A nanobody against a phage tail assembly chaperone

The starting design is a 113-residue nanobody that finds no dependable position on its target, a phage tail assembly chaperone from Paracoccaceae. All structures and effects described here come from computation and not from experiment.

Target sequence: MFNVVTIPKFTRTVKVQVPDGDSHVEQSFKANFQVLSDDKSEGLNWSDIDGIKAFLREAMISADELVDEKNEPVAFSDEIREGLLSLPYVRVALLKTYTLAQVQESVGN

Starting design: QVQLQESGGGLVQPGGSLRLSCAASGTGFNLLVMGWYRQAPGKERELVASIYGVDKTKYAESVEGRFTISRDNVKNTLYLQMNSLKPEDTAMYYCRDGLWDSWGQGTQVTVSS

Residues are numbered sequentially along each chain, without an antibody numbering scheme. Each trial alters the running best, initially the starting design, and is compared with it. Only swaps that improve on it are carried forward.

Trial 1 puts serine in place of the binder's Tyr52, in CDR2, and phenylalanine in place of Arg96, in CDR3. Neither old residue has contacts that can be assigned. Predicted binding is weaker. The nanobody's position remains uncertain, so there is no structural explanation.

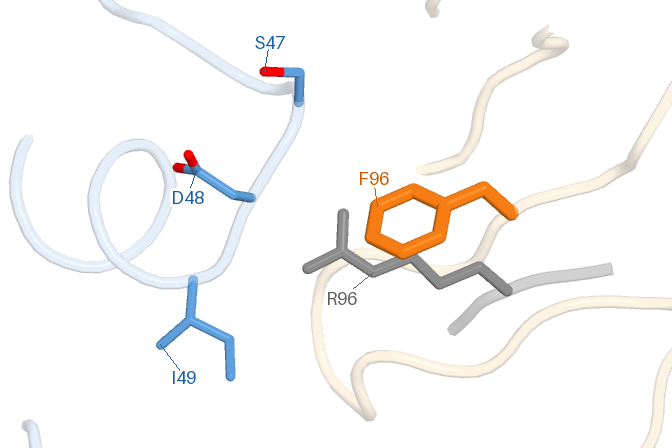
Phenylalanine in place of binder Arg96, with the old side chain gray, the new one orange, and target Ser47, Asp48 and Ile49 blue. These views use one predicted model apiece and draw its polar contacts as dashes; some don't hold up in repeat predictions, and the text doesn't count them.

Trial 2 tries arginine in place of binder Tyr52, whose partners are still unknown. The modelled interaction is about the same. Again no reliable arrangement emerges, and tyrosine stays.

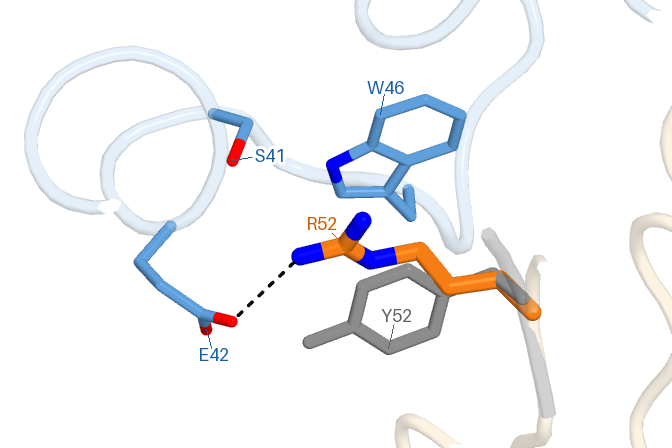
Arginine in place of binder Tyr52, with target Ser41, Glu42 and Trp46.

Trial 3 puts methionine in place of Leu99 in CDR3, another residue without established partners. The swap is predicted to strengthen binding greatly and enters the running best. The nanobody now takes a definite position, with its Met99 against target Ile52, Arg91, Val92 and Leu95. A flexible, unbranched side chain may fit this largely nonpolar patch between helices more easily than forked leucine.

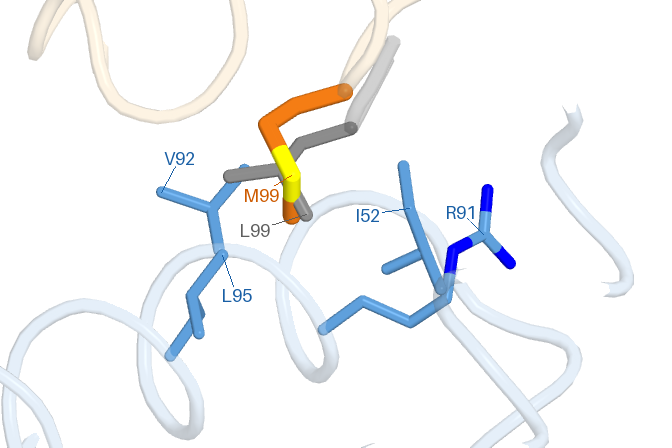
Methionine in place of binder Leu99, with target Ile52, Arg91, Val92 and Leu95.

Trial 4 returns to arginine in place of binder Tyr52, which now rests on target Trp46. The variant underperforms in silico. Its placement becomes uncertain, suggesting that the aromatic ring gives the tryptophan a surface that a flexible, charged chain cannot.

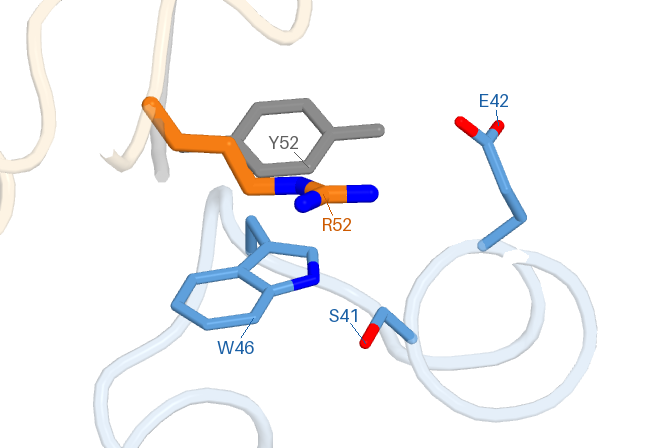
Arginine in place of binder Tyr52, with target Ser41, Glu42 and Trp46.

Trial 5 puts leucine in place of Gly53, a CDR2 residue that only grazes target Thr99. The modelled interaction gets stronger, and the swap is kept. Leucine reaches target Trp46, Phe55 and Tyr98, probably covering aromatic surface that glycine, with no side chain, leaves open.

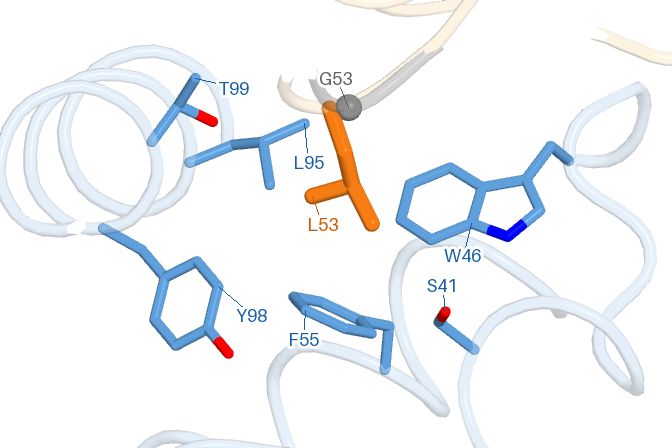
Leucine in place of binder Gly53, with target Trp46, Phe55, Tyr98 and Thr99.

Trial 6 combines asparagine in place of binder Tyr52, which lies on target Trp46, with isoleucine in place of binder Val54, which meets target Gln102 and Val103. Predicted binding is much weaker. The nanobody can no longer be placed reliably. Loss of the aromatic ring is a plausible cause, given trial 4, but the two effects are not separated here.

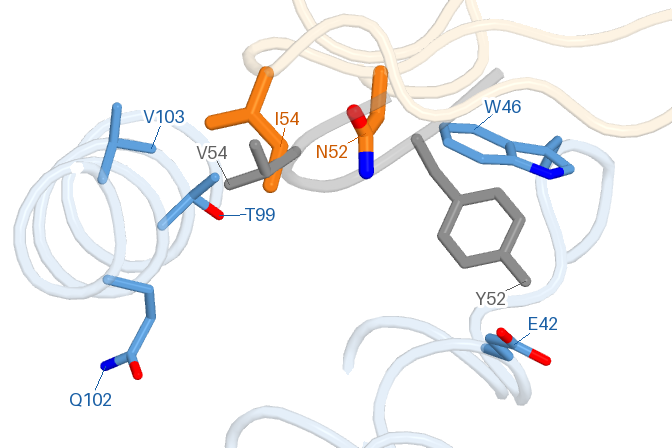
Asparagine and isoleucine in place of binder Tyr52 and Val54, with target Trp46, Gln102 and Val103.

Trial 7 puts methionine in place of Leu32 and threonine in place of Val33, both in CDR1. The leucine touches target Val92, Leu95 and Lys96, and the valine touches target Trp46 and Ile52. Together the swaps are expected to hurt badly. The complex loses its defined arrangement. Threonine brings a hydroxyl to a nonpolar contact and methionine changes the shape of another, so either could be responsible.

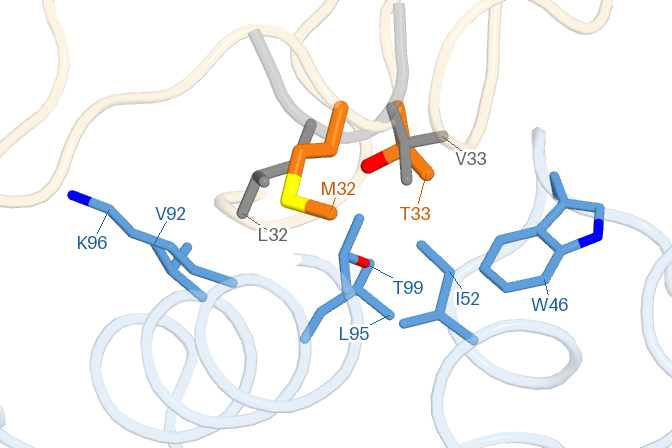
Methionine and threonine in place of binder Leu32 and Val33, with target Trp46, Ile52, Val92, Leu95 and Lys96.

Trial 8 has leucine in place of binder Gly28, which brushes target Val92, and tyrosine in place of binder Leu53, which meets target Trp46, Phe55 and Tyr98. The modelled interaction gets far weaker. The new leucine reaches target Gln17 and His24, and the tyrosine keeps the aromatic partners and adds target Ser41, but binder Val54 loses target Val103. The extra bulk at either site may shift the loops, so new contacts need not mean a better fit.

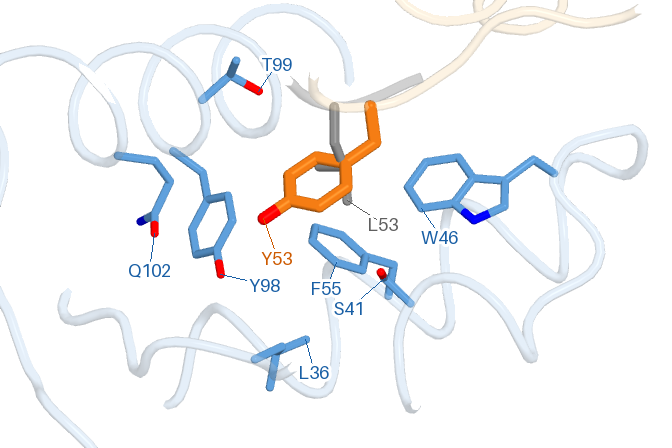
Tyrosine in place of binder Leu53, with target Ser41, Trp46, Phe55 and Tyr98.

Trial 9 puts isoleucine in place of binder Leu32, which sits against target Val92, Leu95 and Lys96. This is predicted to weaken binding. Isoleucine gives up target Val92, and binder Leu53 parts from target Tyr98. Moving the branch closer to the backbone seems to spoil the fit along the helix and disturb the neighbouring loop.

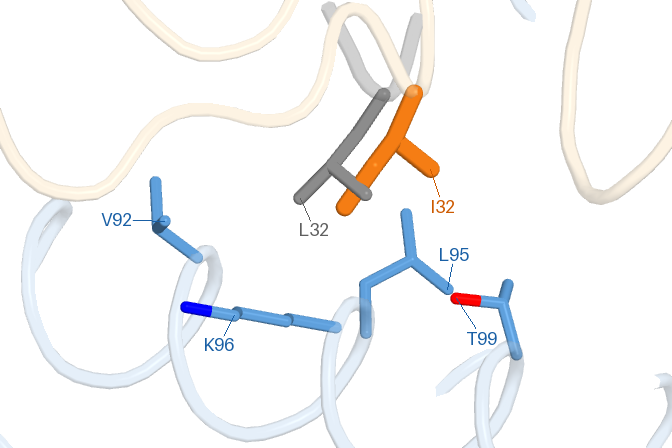
Isoleucine in place of binder Leu32, with target Val92, Leu95 and Lys96.

Trial 10 tries valine in place of binder Leu53, the partner of target Trp46, Phe55 and Tyr98. Predicted binding is weaker. Valine retains those contacts and adds target Leu95, while binder Val54 loses target Val103. The loop may have to move to bring the shorter side chain into contact, at its neighbour's expense.

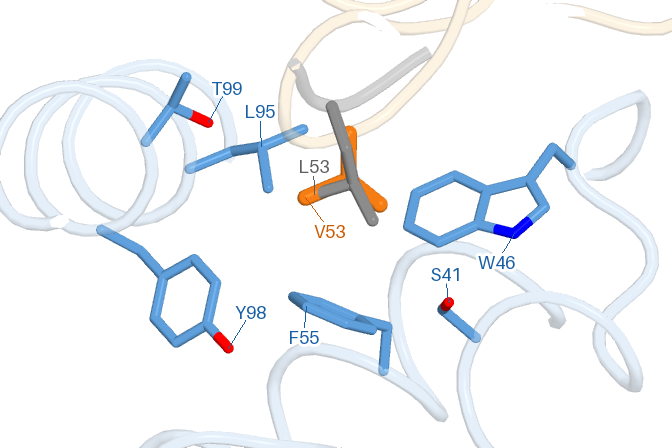
Valine in place of binder Leu53, with target Trp46, Phe55, Leu95 and Tyr98.

Trial 11 pairs valine in place of binder Leu32 with methionine in place of Tyr52. The leucine lies along target Val92, Leu95 and Lys96, and the tyrosine on target Trp46. The pair underperforms severely in silico. No trustworthy placement remains, perhaps because the helix contact and the aromatic contact are disturbed at once.

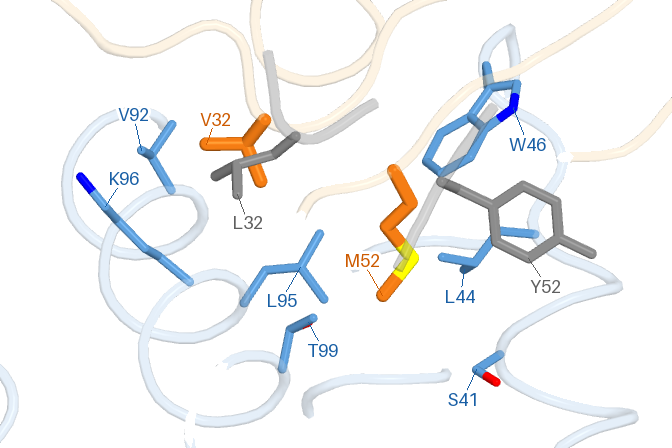
Valine and methionine in place of binder Leu32 and Tyr52, with target Trp46, Val92, Leu95 and Lys96.

Trial 12 puts isoleucine in place of both Leu32 and Val54 of the binder. The former touches target Val92, Leu95 and Lys96, the latter target Gln102 and Val103. The combination is expected to hurt. Position 54 keeps its partners, while position 32 loses target Val92 and binder Leu53 loses target Tyr98. This repeats trial 9, so the swap at 32 is probably enough to explain it.

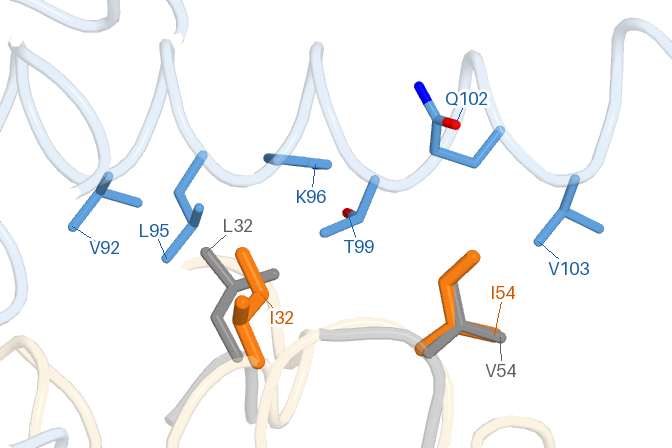
Isoleucine in place of binder Leu32 and Val54, with target Val92, Leu95, Lys96, Gln102 and Val103.

Trial 13 has histidine in place of binder Leu53, which meets target Trp46, Phe55 and Tyr98, and valine in place of binder Trp100, which covers target Pro88, Tyr89 and Val92. Predicted binding is far weaker. Histidine keeps the aromatic partners and binder Asn30 gains target Val92, but the valine only skims target Pro88 and Val92. Both the loss of tryptophan's broad ring and the greater polarity at 53 could contribute.

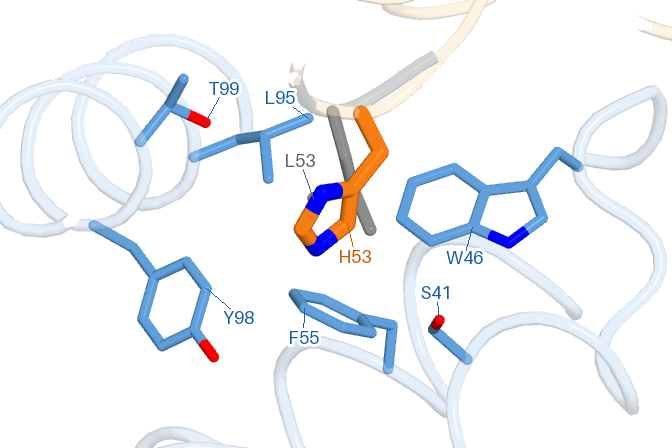
Histidine in place of binder Leu53, with target Trp46, Phe55 and Tyr98.

Trial 14 puts aspartate in place of binder Thr27, which touches target His24, and glutamine in place of binder Met99, which touches target Ile52, Arg91, Val92 and Leu95. Predicted binding is essentially unchanged, and neither swap is kept. Aspartate has no lasting partner, and glutamine retains target Val92 and Leu95. Binder Leu32 gains target Thr99, and binder Leu53 trades target Tyr98 for Leu95. Glutamine is unbranched like methionine, so shape may matter more than strict nonpolarity at 99, although the paired swap leaves this uncertain.

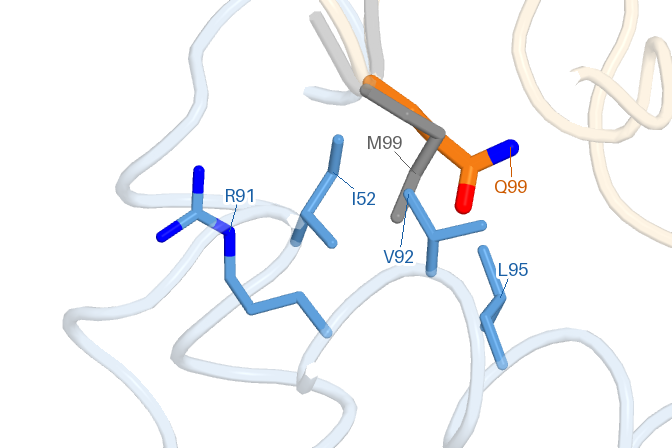
Glutamine in place of binder Met99, with target Ile52, Arg91, Val92 and Leu95.

Trial 15 tests valine in place of binder Leu32, whose partners are target Val92, Leu95 and Lys96. The swap is predicted to weaken binding sharply. Of these only Leu95 stays in contact, and binder Leu53 loses target Tyr98. Valine branches early like isoleucine and is also smaller, which may explain the greater cost.

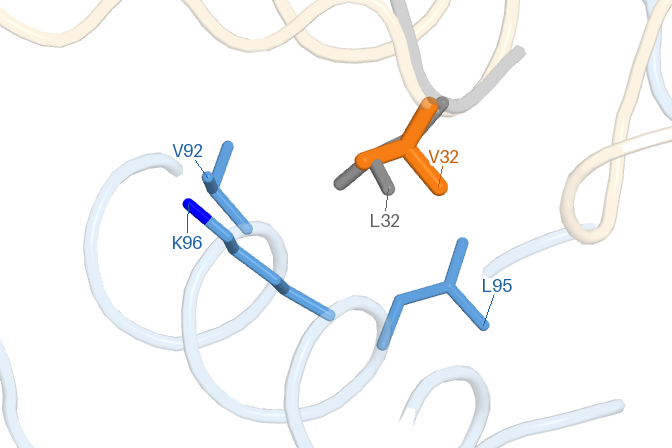
Valine in place of binder Leu32, with target Val92, Leu95 and Lys96.

Trial 16 combines asparagine in place of binder Thr27, which rests on target His24, with threonine in place of binder Gly98, which scarcely reaches target Ile49 and Ile52. The variant outperforms the running best in silico and replaces it. Asparagine keeps target His24, while threonine settles against target Ser47 and Ile52. Filling the space beside the glycine is a plausible benefit, but neither swap is tested alone.

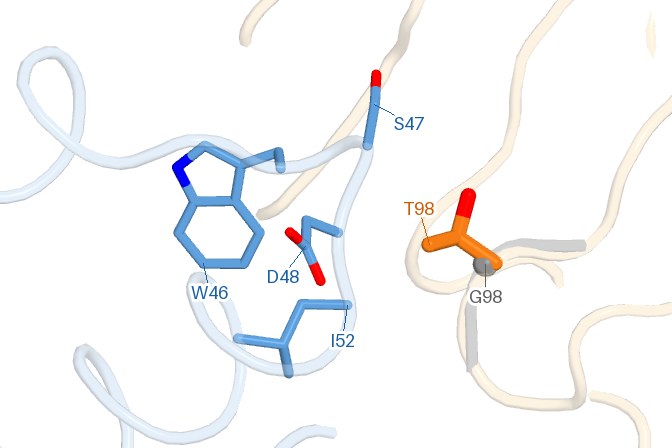
Threonine in place of binder Gly98, with target Trp46, Ser47, Asp48 and Ile52.

Trial 17 puts valine in place of Phe29 and tryptophan in place of Asn30, in CDR1. The phenylalanine has no consistent target contact, while the asparagine lies against target Lys96 and hydrogen bonds to it. The pair is expected to help, and both swaps are carried forward. Valine likewise has no regular partner, and tryptophan rests on the lysine without the hydrogen bond. Its ring may suit lysine's long hydrocarbon stem, though valine could also act through the shape of the loop.

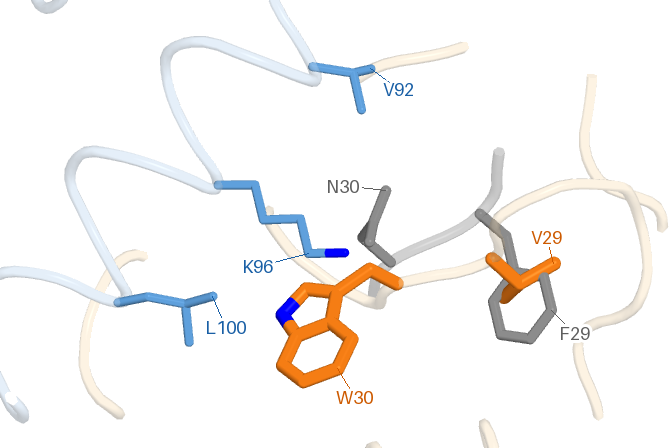
Valine and tryptophan in place of binder Phe29 and Asn30, with target Val92, Lys96 and Leu100.

Trial 18 tries methionine in place of binder Thr98, which touches target Ser47 and Ile52. The modelled interaction holds about level, so threonine stays. Methionine keeps only target Ser47, and binder Tyr37 loses its hydrogen bond to that serine. The contacts do not explain why these losses cost so little.

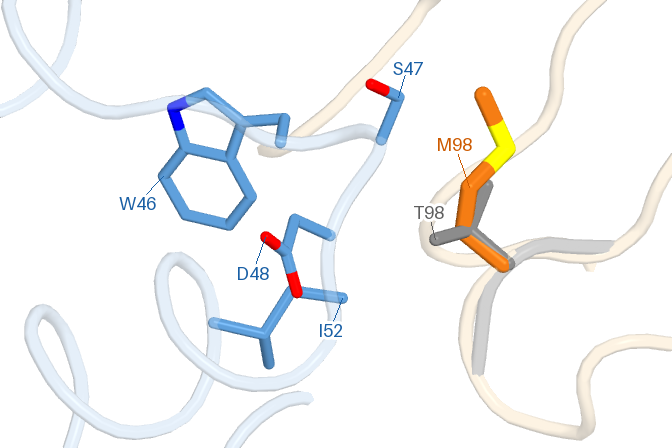
Methionine in place of binder Thr98, with target Trp46, Ser47, Asp48 and Ile52.

Trial 19 puts arginine in place of binder Val54, which now rests on target Val103. Predicted binding is weaker. Arginine touches the same residue, so the contacts give no clear reason, though a long, charged side chain may suit this nonpolar spot poorly.

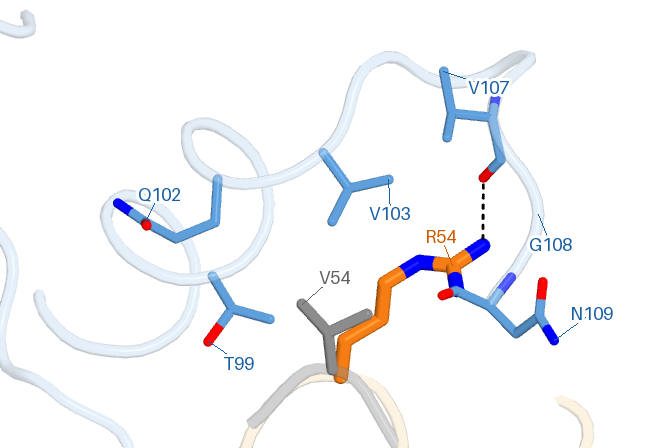
Arginine in place of binder Val54, with target Thr99, Gln102, Val103 and Val107.

The best design overall comes from trial 17 and differs from the start by Asn27, Val29, Trp30, Leu53, Thr98 and Met99. Its predicted binding is far stronger than that of the starting design, and its interface is modelled with confidence.

Final design: QVQLQESGGGLVQPGGSLRLSCAASGNGVWLLVMGWYRQAPGKERELVASIYLVDKTKYAESVEGRFTISRDNVKNTLYLQMNSLKPEDTAMYYCRDTMWDSWGQGTQVTVSS

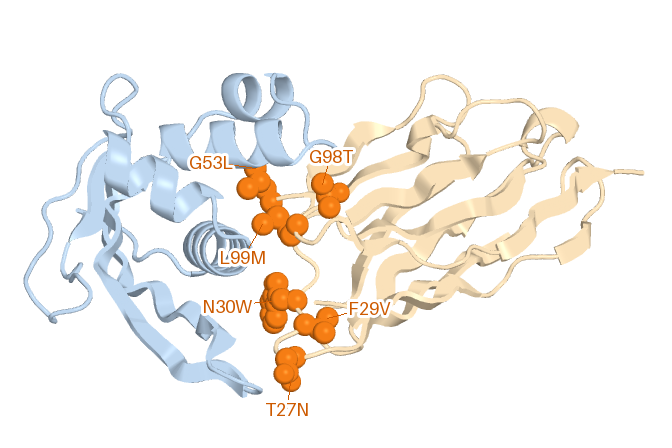
The whole final complex, with the target pale blue, the binder pale orange and the side chains that differ from the start as orange spheres.

The predictions favor a binder that covers the target's nonpolar surface around Trp46, Ile52 and Phe55 and along the helix from Pro88 to Val103, using side chains of closely matched shape. The clearest preferences on the binder are leucine at 32 against that helix, tyrosine at 52 on target Trp46, leucine at 53 among the target's aromatic rings, and unbranched methionine at 99, where glutamine may also serve. Binder position 54 does better with compact, nonpolar valine than with arginine.

Support for the binder's Val33, Trp30 and Trp100, and for threonine or methionine over glycine at 98, rests on paired swaps and is less certain. Polar contacts complete the modelled interface: binder Lys56 forms a salt bridge with target Asp38, binder Tyr37 hydrogen bonds to target Ser47, and binder Lys58 and Arg96 hydrogen bond to the backbone of target Glu42 and Ser47, respectively. None of these binder residues is varied alone.

The predictions argue against side chains that branch next to the backbone at binder positions 32 and 53, against leucine at 99, and against arginine at 52 or 54. More tentatively, they disfavor other nonaromatic residues at 52, polar rings at 53, threonine at 33 and a small residue at 100. On this surface even leucine and isoleucine are not interchangeable in the models, so shape deserves as much attention as hydrophobicity.